Our target is a HigA family addiction module antitoxin from Faecalibaculum, or possibly one domain of it. The site combines an extended stretch near the N-terminus with helical surfaces rich in tyrosines and charged side chains, and the binder is an antibody Fv.

Here is the target: MESSKTYIAFQPGYYLQEYIEDREISEEELAEKMNVSVQYIKDLINGDAPMTRETSVKLECALGLSSGYWLRLEKGYQKRLKLVREENELEKREKPQ

And here is the starting design: VH: EVQLVESGGGLVQPGGSLRLSCAASGFTSSPPMIHWVRQAPGKGLEWVGWIFDWSNLKDYADSVKGRFTISADTSKNTAYLQMNSLRAEDTAVYYCARIGLFPGYWGQGTLVTVSS VL: DIQMTQSPSSLSASVGDRVTITCRASQDLDFFIAWYQQKPGKAPKLLIYSAEFLQSGVPSRFSGSGSGTDFTLTISSLQPEDFATYYCQQLLTTPYTFGQGTKVEIK

The predicted pose of the binder on its target:
Amino acid sequence: MESSKTYIAFQPGYYLQEYIEDREISEEELAEKMNVSVQYIKDLINGDAPMTRETSVKLECALGLSSGYWLRLEKGYQKRLKLVREENELEKREKPQ
Amino acid sequence: EVQLVESGGGLVQPGGSLRLSCAASGFTSSPPMIHWVRQAPGKGLEWVGWIFDWSNLKDYADSVKGRFTISADTSKNTAYLQMNSLRAEDTAVYYCARIGLFPGYWGQGTLVTVSS
Amino acid sequence: DIQMTQSPSSLSASVGDRVTITCRASQDLDFFIAWYQQKPGKAPKLLIYSAEFLQSGVPSRFSGSGSGTDFTLTISSLQPEDFATYYCQQLLTTPYTFGQGTKVEIK
């Protein structure tokens, strides 16, 4: 997750973490269902791994939420992330040193 | 089952203070991102502010900035709205809500009446 | 601040009618909009998030569409329980403003 004065960009993994916590699914359980490492799940949650089409399909199979939902979250994240970074750069230039 | 329950509403005089609570239950970890939304009698919804406690992020609507403070106590899964320097236009039902995350939840609201 | 303008402010329709409510944003929201239903004396209920996705438990007669600045909530066949006020909310940037609401009355 990255933020600026007026924007917040949540990676798809943020929503994944909230969903599995609400459903009482552990990261280990999810990794097993997806046939991936637990570290990969941690990387998704932390935003260190991107939400790819392959991963979105594995999530649909494991959790039942559409792969299209996960991919839209990724697209929205990249757009918001750009807004966050642009606003932060403008604020650096506008503040006196 | 996930629930949000507001409390602390009541009658208060202009210039007074009141603290609202939003207790979250059925969550297995820290409370989610919490929004406060209010609705004056017969009027529409107005976003008041939000908190995401993990990164100490907060923001407020201009109408309440400097007068209202949102905080959270993760050990109690509870968010708070501290309202100071209350005005008649702050009279509303106040909701806490989990907005923009899946699944979405709203509490049932607590009424704040600011009147002489 | 982003202004959200809903249209119409109120409408009356018969059971079975298709109802369309629109929301226009003063800035490009991409998909960062939600729709809510509120019945008298009750808290709002999330219907649609990210412009088009139905919240769990919402009947399939509800749908959302649009991107950018123009968004639509559609009820394909109005039911008696759909008497309510509907709100859109932008979720792009703070303050997360709501539209003024659309009251739907059943004839």

Every complex I describe is a computed model, and every binding outcome is a prediction drawn from those models, with nothing measured. Binder residues carry H: or L: for the heavy or light chain, and target residues have no prefix. Numbering runs sequentially along each chain and follows no antibody scheme. Each mutant is made from the best design so far, which I call the incumbent.

We begin with H:Phe52→Met/L:Ser50→Gln, which by prediction should bind about as well as the starting design. In CDR-H2, the phenylalanine rests against Met1 and Phe10, while methionine keeps Phe10 and trades Met1 for Tyr14. In CDR-L2, glutamine preserves the backbone hydrogen bond to Arg72 and adds some packing against it. Together these rearrangements bring no clear advantage, so neither is kept.

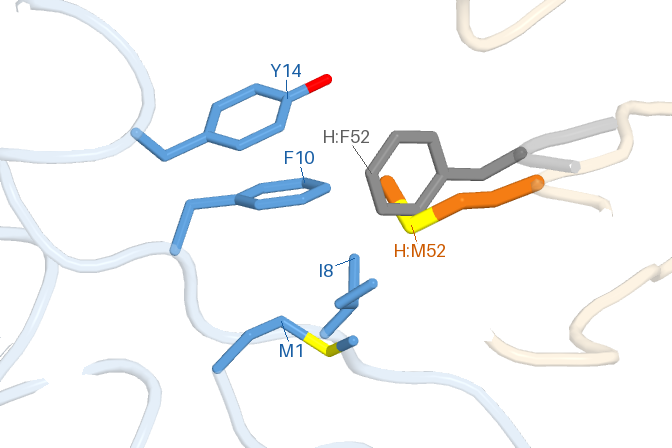
H:Phe52→Met, with the old side chain in gray, the new one in orange, and target residues Met1, Ile8, Phe10 and Tyr14 in blue. In every panel, a dashed line is a polar contact in that particular model; the text counts only contacts that most of the models share.

The H:Leu57→Lys mutant shows essentially unchanged binding in the model. This CDR-H2 leucine only grazes Met1 and Ser3. Lysine lies against Ser3 and Ile8 and hydrogen-bonds to the backbone of Ser4 and Lys5. The interface looks richer, but the new bonds may only repay the cost of taking a charged group out of water. The incumbent stays.

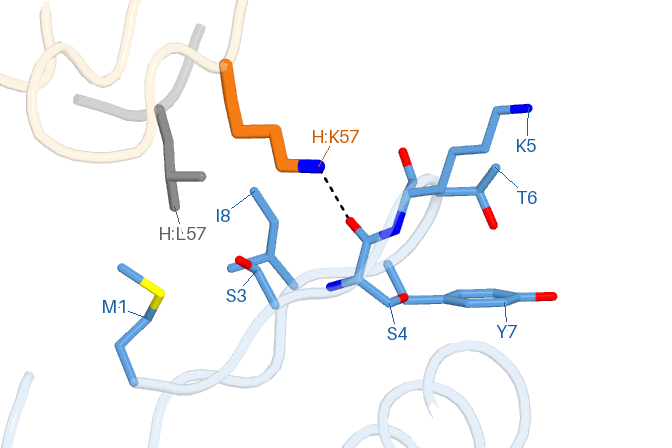
H:Leu57→Lys beside the target's N-terminal stretch, including Met1, Ser3, Ser4, Lys5 and Ile8.

Now note H:Thr28→Ile/H:Leu101→Phe, which is predicted to bind about as tightly as the incumbent. In CDR-H1, isoleucine gives up threonine's faint touch on Glu21, while nearby H:Ser30 gains a hydrogen bond to that glutamate. In CDR-H3, leucine sits against Tyr15, and the larger phenylalanine also reaches Phe10, Tyr14 and Glu18. Covering more surface does not improve the pair, and both replacements are dropped.

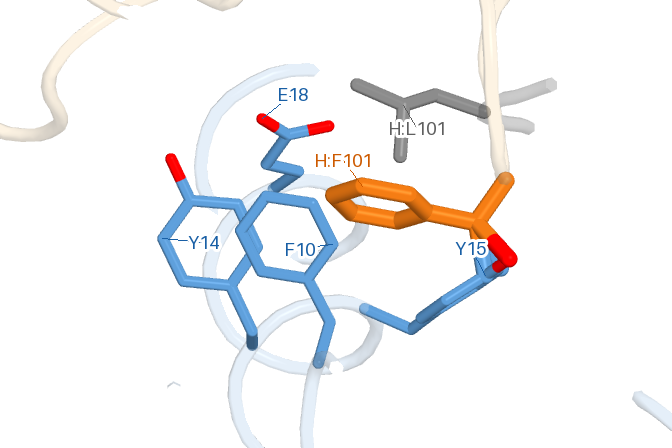
H:Leu101→Phe among target residues Phe10, Tyr14, Tyr15 and Glu18.

If I had to sum up the prediction for H:Ser29→Leu in a word, it'd be worse. The serine, in CDR-H1, hydrogen-bonds to Glu21, which a leucine side chain cannot do. However, the model cannot place this mutant on the target reliably, so we cannot say what leucine touches or whether that bond is the issue. We keep the serine.

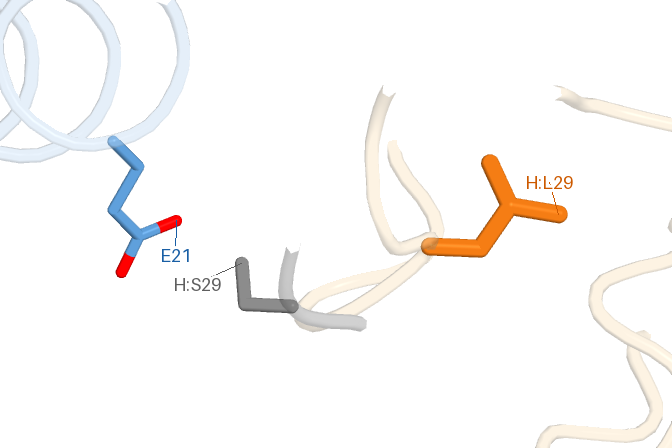
H:Ser29→Leu near target Glu21, with the mutant laid onto the earlier design's pose.

H:Ser29→His/L:Phe31→Ser likely makes the binder neither tighter nor looser, going by the model. Histidine leans against Glu21 in place of the hydrogen bond, which suggests that this bond is not essential. In CDR-L1, the small serine hardly reaches Arg72, where the phenylalanine ring made real contact. The two effects could each be small or could cancel, and neither replacement is retained.

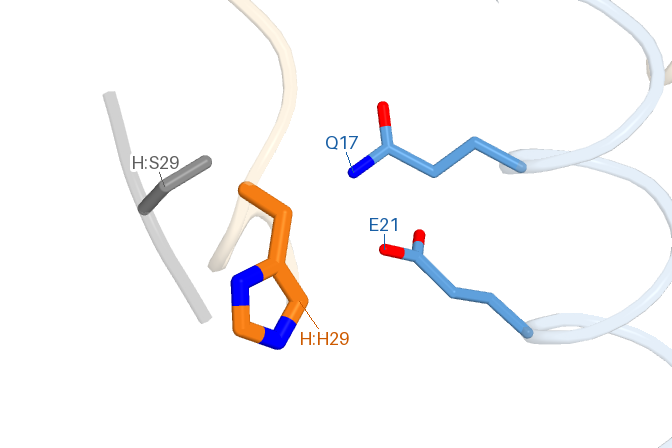
H:Ser29→His near target Gln17 and Glu21, with the old binder laid onto the new pose.

When H:Pro31→Lys is applied, binding is expected to strengthen greatly. The proline in CDR-H1 has no lasting contact with the target, whereas lysine makes a hydrogen bond to Tyr14 through its backbone. Proline restricts the shape of a loop, so lysine may let this one settle more favorably. No salt bridge appears, and the new bond alone is a thin explanation for so large a gain. This mutant becomes the incumbent.

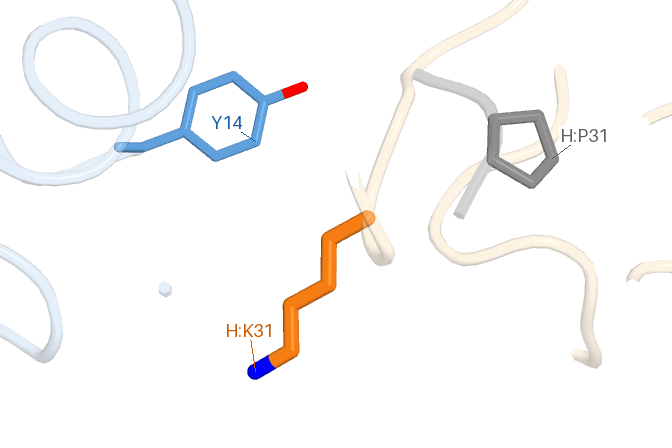
H:Pro31→Lys near target Tyr14, with the old binder laid onto the new pose.

The L:Phe31→Val mutant should, by prediction, bind less tightly than the incumbent. Here the CDR-L1 ring lies across Arg72, Lys75 and Gly76. Valine merely brushes Arg72, and L:Ser50 loses its backbone hydrogen bond to that arginine. Reduced coverage of the helix may be the cause, but serine was tolerated here alongside another replacement in the earlier design, so the ring's value may depend on context. Phenylalanine stays.

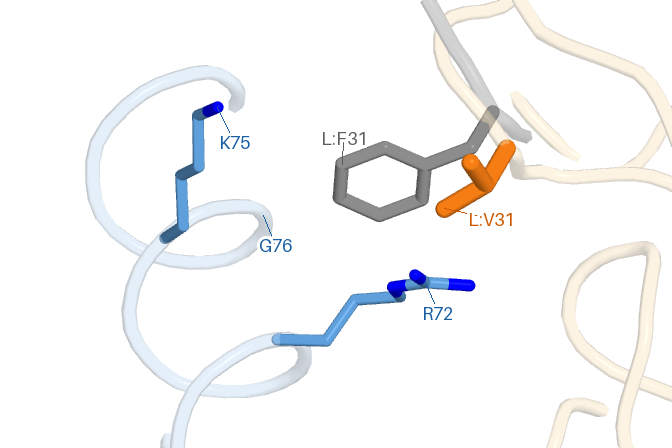
L:Phe31→Val facing target Arg72, Lys75 and Gly76.

The H:Pro32→Gly mutant shows reduced binding in the model. Both residues only skim Tyr14, and neighboring H:Lys31 even gains packing against that tyrosine, so the contacts do not explain the loss. Perhaps glycine makes CDR-H1 more flexible while offering no side chain to compensate. It is discarded.

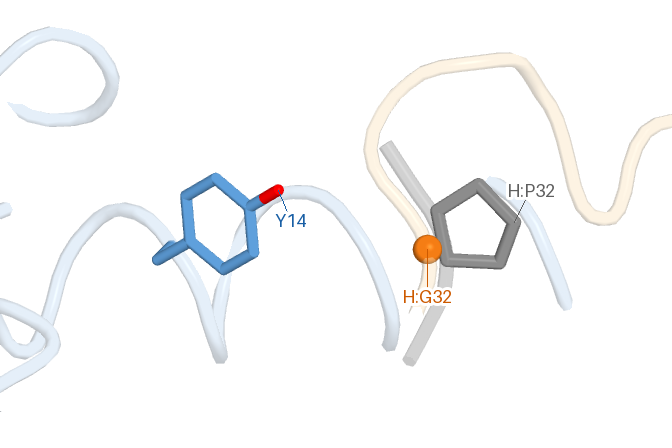
H:Pro32→Gly next to target Tyr14.

Now consider L:Thr93→Met, which is predicted to bind more tightly than the incumbent. This CDR-L3 threonine hydrogen-bonds to both the backbone and side chain of Thr6 and rests on Tyr7. Methionine gives up those bonds and lies against both residues. A plausible reading is that a long, flexible side chain gains more by covering this stretch than threonine gains from bonds that water could also supply. Methionine is carried forward.

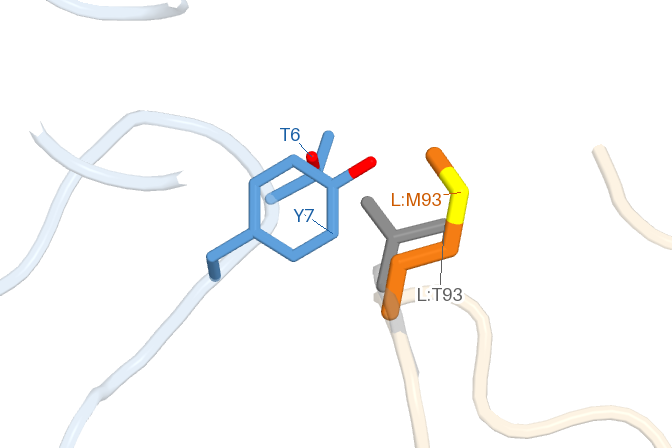
L:Thr93→Met alongside target Thr6 and Tyr7.

My one word for the computed effect of H:Pro32→Arg/L:Thr94→Arg would be better. Where proline scarcely met Tyr14 and Glu18, H:Arg32 presses against both and forms a salt bridge with Glu21. In CDR-L3, L:Arg94 keeps the backbone-to-backbone bond with Thr6, packs against that residue, and adds hydrogen bonds to the backbone of Ser4 and Lys5.

The surroundings adjust too. H:Val2 meets Asp22, H:Arg98 packs against Glu18, and the backbone of H:Leu101 bonds to Glu18, while H:Ser29 and H:Ser30 lose their bonds to Glu18 and Glu21, respectively. Arginine suits both acidic side chains and exposed backbone carbonyls, so either replacement could be responsible. Both enter the incumbent.

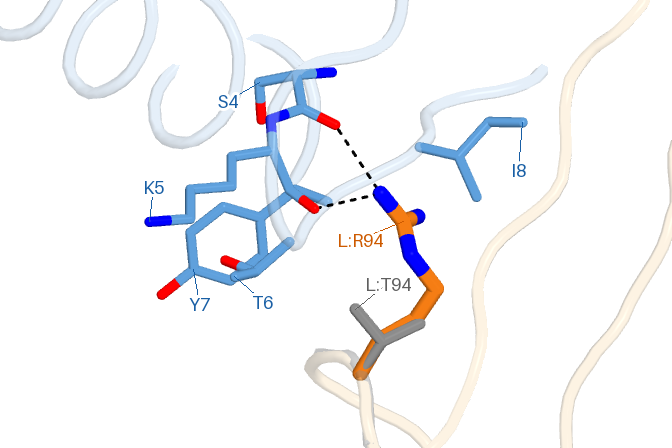
L:Thr94→Arg along target residues Ser4 through Ile8.

H:Lys31→Ile/H:Leu101→Lys likely makes a far looser binder, according to the model. Isoleucine loses the backbone bond to Tyr14. In the incumbent, H:Leu101 nestles among Tyr15, Tyr19, Leu65, Tyr69 and Leu73, with backbone bonds to Glu18 and Tyr69. Lysine keeps only the Tyr15 contact and forms a salt bridge with Glu18, while packing by H:Val2, H:Arg98 and L:Ser50 falls away. A charge is probably a poor fit for this hydrophobic pocket, although we cannot divide the blame between the replacements. Neither is kept.

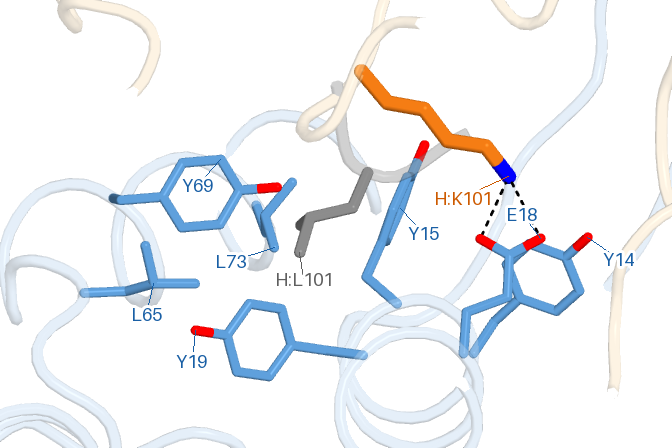
H:Leu101→Lys with target residues including Tyr15, Glu18, Tyr19, Leu65, Tyr69 and Leu73.

When H:Phe102→Arg is applied, predicted binding weakens sharply. This CDR-H3 phenylalanine sits against Tyr19 and Leu65, in the same hydrophobic patch. Arginine touches Leu65 and Tyr69 but leaves Tyr19, and H:Leu57 loses its contact with Met1. The likely problem is that an aromatic ring has been exchanged for a charge with no salt-bridge partner. The incumbent holds.

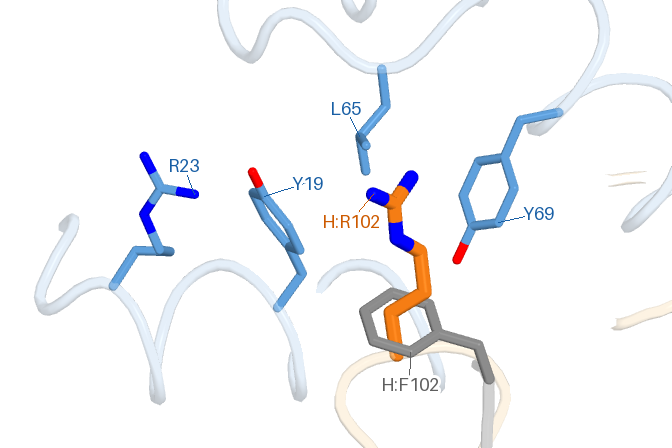
H:Phe102→Arg among target Tyr19, Arg23, Leu65 and Tyr69.

The H:Arg32→Glu mutant is expected to bind far less tightly than the incumbent. The packing against Tyr14 and Glu18 and the salt bridge to Glu21 all disappear, and a negative charge now sits close to Glu18. Packing by H:Val2, H:Leu57 and H:Arg98 goes as well. Repulsion from the acidic helix probably compounds the loss of the arginine's contacts, and we stay with arginine.

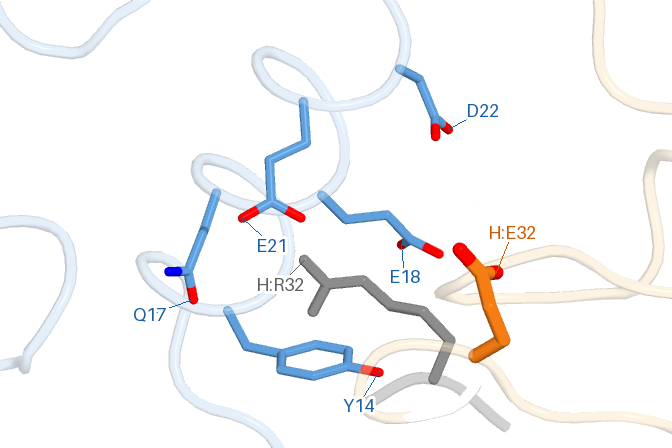
H:Arg32→Glu opposite target Tyr14, Gln17, Glu18, Glu21 and Asp22.

The L:Met93→Arg mutant shows about the same modelled binding. Arginine covers Thr6 and Tyr7 as methionine does, and adds a hydrogen bond to Thr6 and a salt bridge to Glu87. Elsewhere, L:Asp30 loses its salt bridge to Lys79, which may offset those gains. The result fits the idea that a long side chain matters here, whether charged or not. Methionine remains.

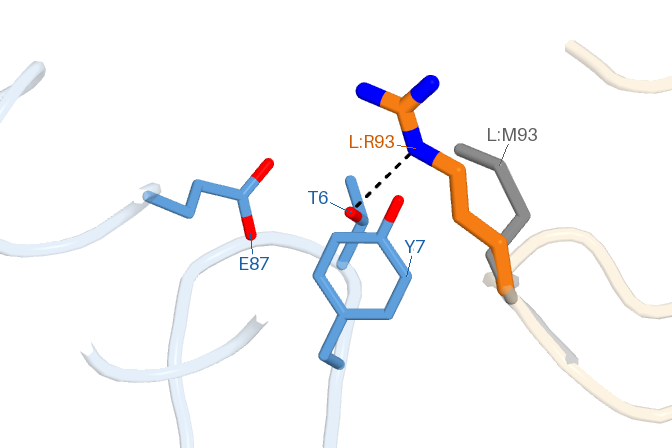
L:Met93→Arg with target Thr6, Tyr7 and Glu87.

Take note next of H:Phe27→Tyr, computed to bind about as tightly as the incumbent. The CDR-H1 phenylalanine just grazes Glu21 and Asp22, and tyrosine makes fuller contact with Glu21. Its hydroxyl finds no hydrogen bond to the target, which may be why it adds so little. The incumbent is unchanged.

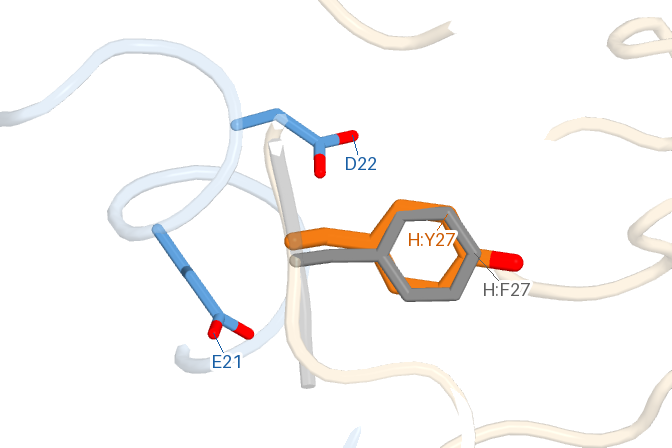
H:Phe27→Tyr beside target Glu21 and Asp22.

Put briefly, the prediction for H:Gly100→Lys is far worse. This CDR-H3 glycine lightly touches Tyr15 and Glu18. Lysine lies against Tyr14 and Glu18 without forming a salt bridge, while H:Arg32 and H:Arg98 lose their packing against Glu18 and H:Val2 leaves Asp22. I would infer crowding: even beside an acidic helix, a positive side chain needs room, and the arginines already occupy this area. Glycine stays.

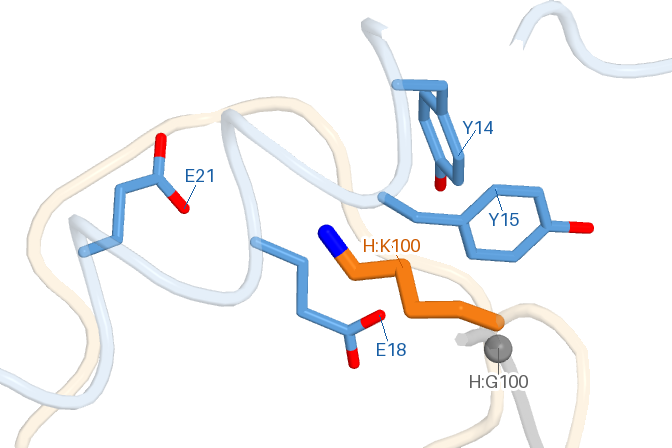
H:Gly100→Lys near target Tyr14, Tyr15, Glu18 and Glu21.

H:Gly26→Ser/L:Phe32→Tyr likely loosens binding, the model says. In CDR-H1, serine loses glycine's slight contact with Glu21 and Asp22. In CDR-L1, tyrosine stays against Arg80 but exchanges packing on Gly76 for a hydrogen bond to its backbone. Farther away, H:Phe102 gains Tyr69, but H:Leu101 loses Tyr19, Leu65 and its backbone bond to Glu18. That suggests a less favorable seating of CDR-H3, which either replacement might cause. Both are set aside.

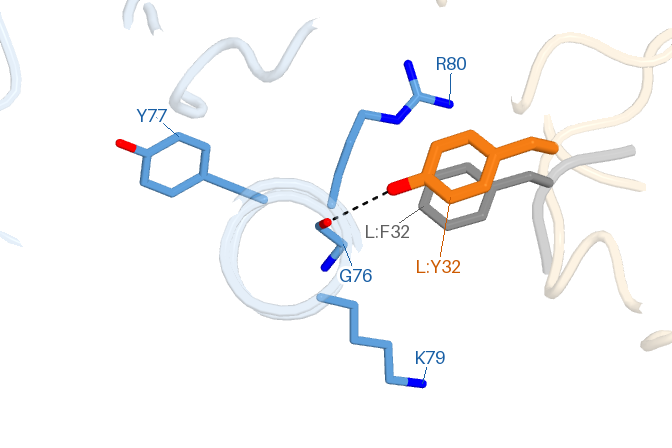
L:Phe32→Tyr facing target Gly76, Tyr77, Lys79 and Arg80.

With H:Arg98→Tyr/L:Phe31→Asp applied, binding is predicted to weaken greatly. The CDR-H3 arginine forms salt bridges with Glu18 and Asp22. Tyrosine still touches Glu18 and hydrogen-bonds to it, but has no charge to offer. In CDR-L1, aspartate trades the ring's packing on Arg72 and Gly76 for a salt bridge to Arg72. H:Arg32 picks up a salt bridge to Asp22, yet H:Val2 leaves that residue, and H:Leu101 loses Leu65 and its bond to Tyr69. The new charge pairs apparently cannot cover these losses, though neither replacement is tested alone. The incumbent stands.

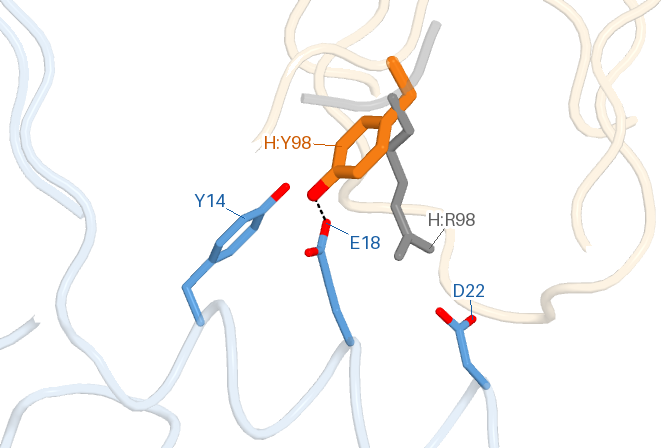
H:Arg98→Tyr with target Tyr14, Glu18 and Asp22.

That leaves H:Pro31→Lys/H:Pro32→Arg/L:Thr93→Met/L:Thr94→Arg as the best design overall. It is predicted to bind far better than the start, and its interface is modelled with confidence.

Here is its sequence: VH: EVQLVESGGGLVQPGGSLRLSCAASGFTSSKRMIHWVRQAPGKGLEWVGWIFDWSNLKDYADSVKGRFTISADTSKNTAYLQMNSLRAEDTAVYYCARIGLFPGYWGQGTLVTVSS VL: DIQMTQSPSSLSASVGDRVTITCRASQDLDFFIAWYQQKPGKAPKLLIYSAEFLQSGVPSRFSGSGSGTDFTLTISSLQPEDFATYYCQQLLMRPYTFGQGTKVEIK

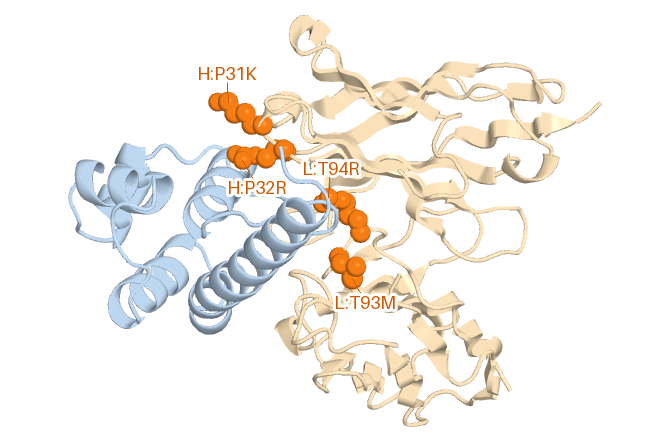
The whole final complex, with the target in pale blue, the binder in pale orange, and side chains that differ from the start as orange spheres.

So what does this target want from a binder? Along the acidic helix bearing Glu18, Glu21 and Asp22, the predictions favor the long, positive side chains of H:Arg32 and H:Arg98, with H:Lys31 offering its backbone to Tyr14 and H:Gly100 leaving room. At the hydrophobic patch around Tyr19 and Leu65, they favor nonpolar side chains such as H:Leu101 and H:Phe102.

Along the N-terminal stretch, they favor a long side chain at L:93, either methionine or arginine, and they are consistent with L:Arg94 reaching the target's backbone. Across Arg72, Gly76 and Arg80, they lean toward keeping the rings of L:Phe31 and L:Phe32.

They argue against an acid or a glycine at H:32, a bulky residue at H:100, and charges in the hydrophobic patch. They also caution against trusting a new contact by itself, since several mutants gain a hydrogen bond or salt bridge while losing contacts elsewhere, and their predicted binding is no better for it.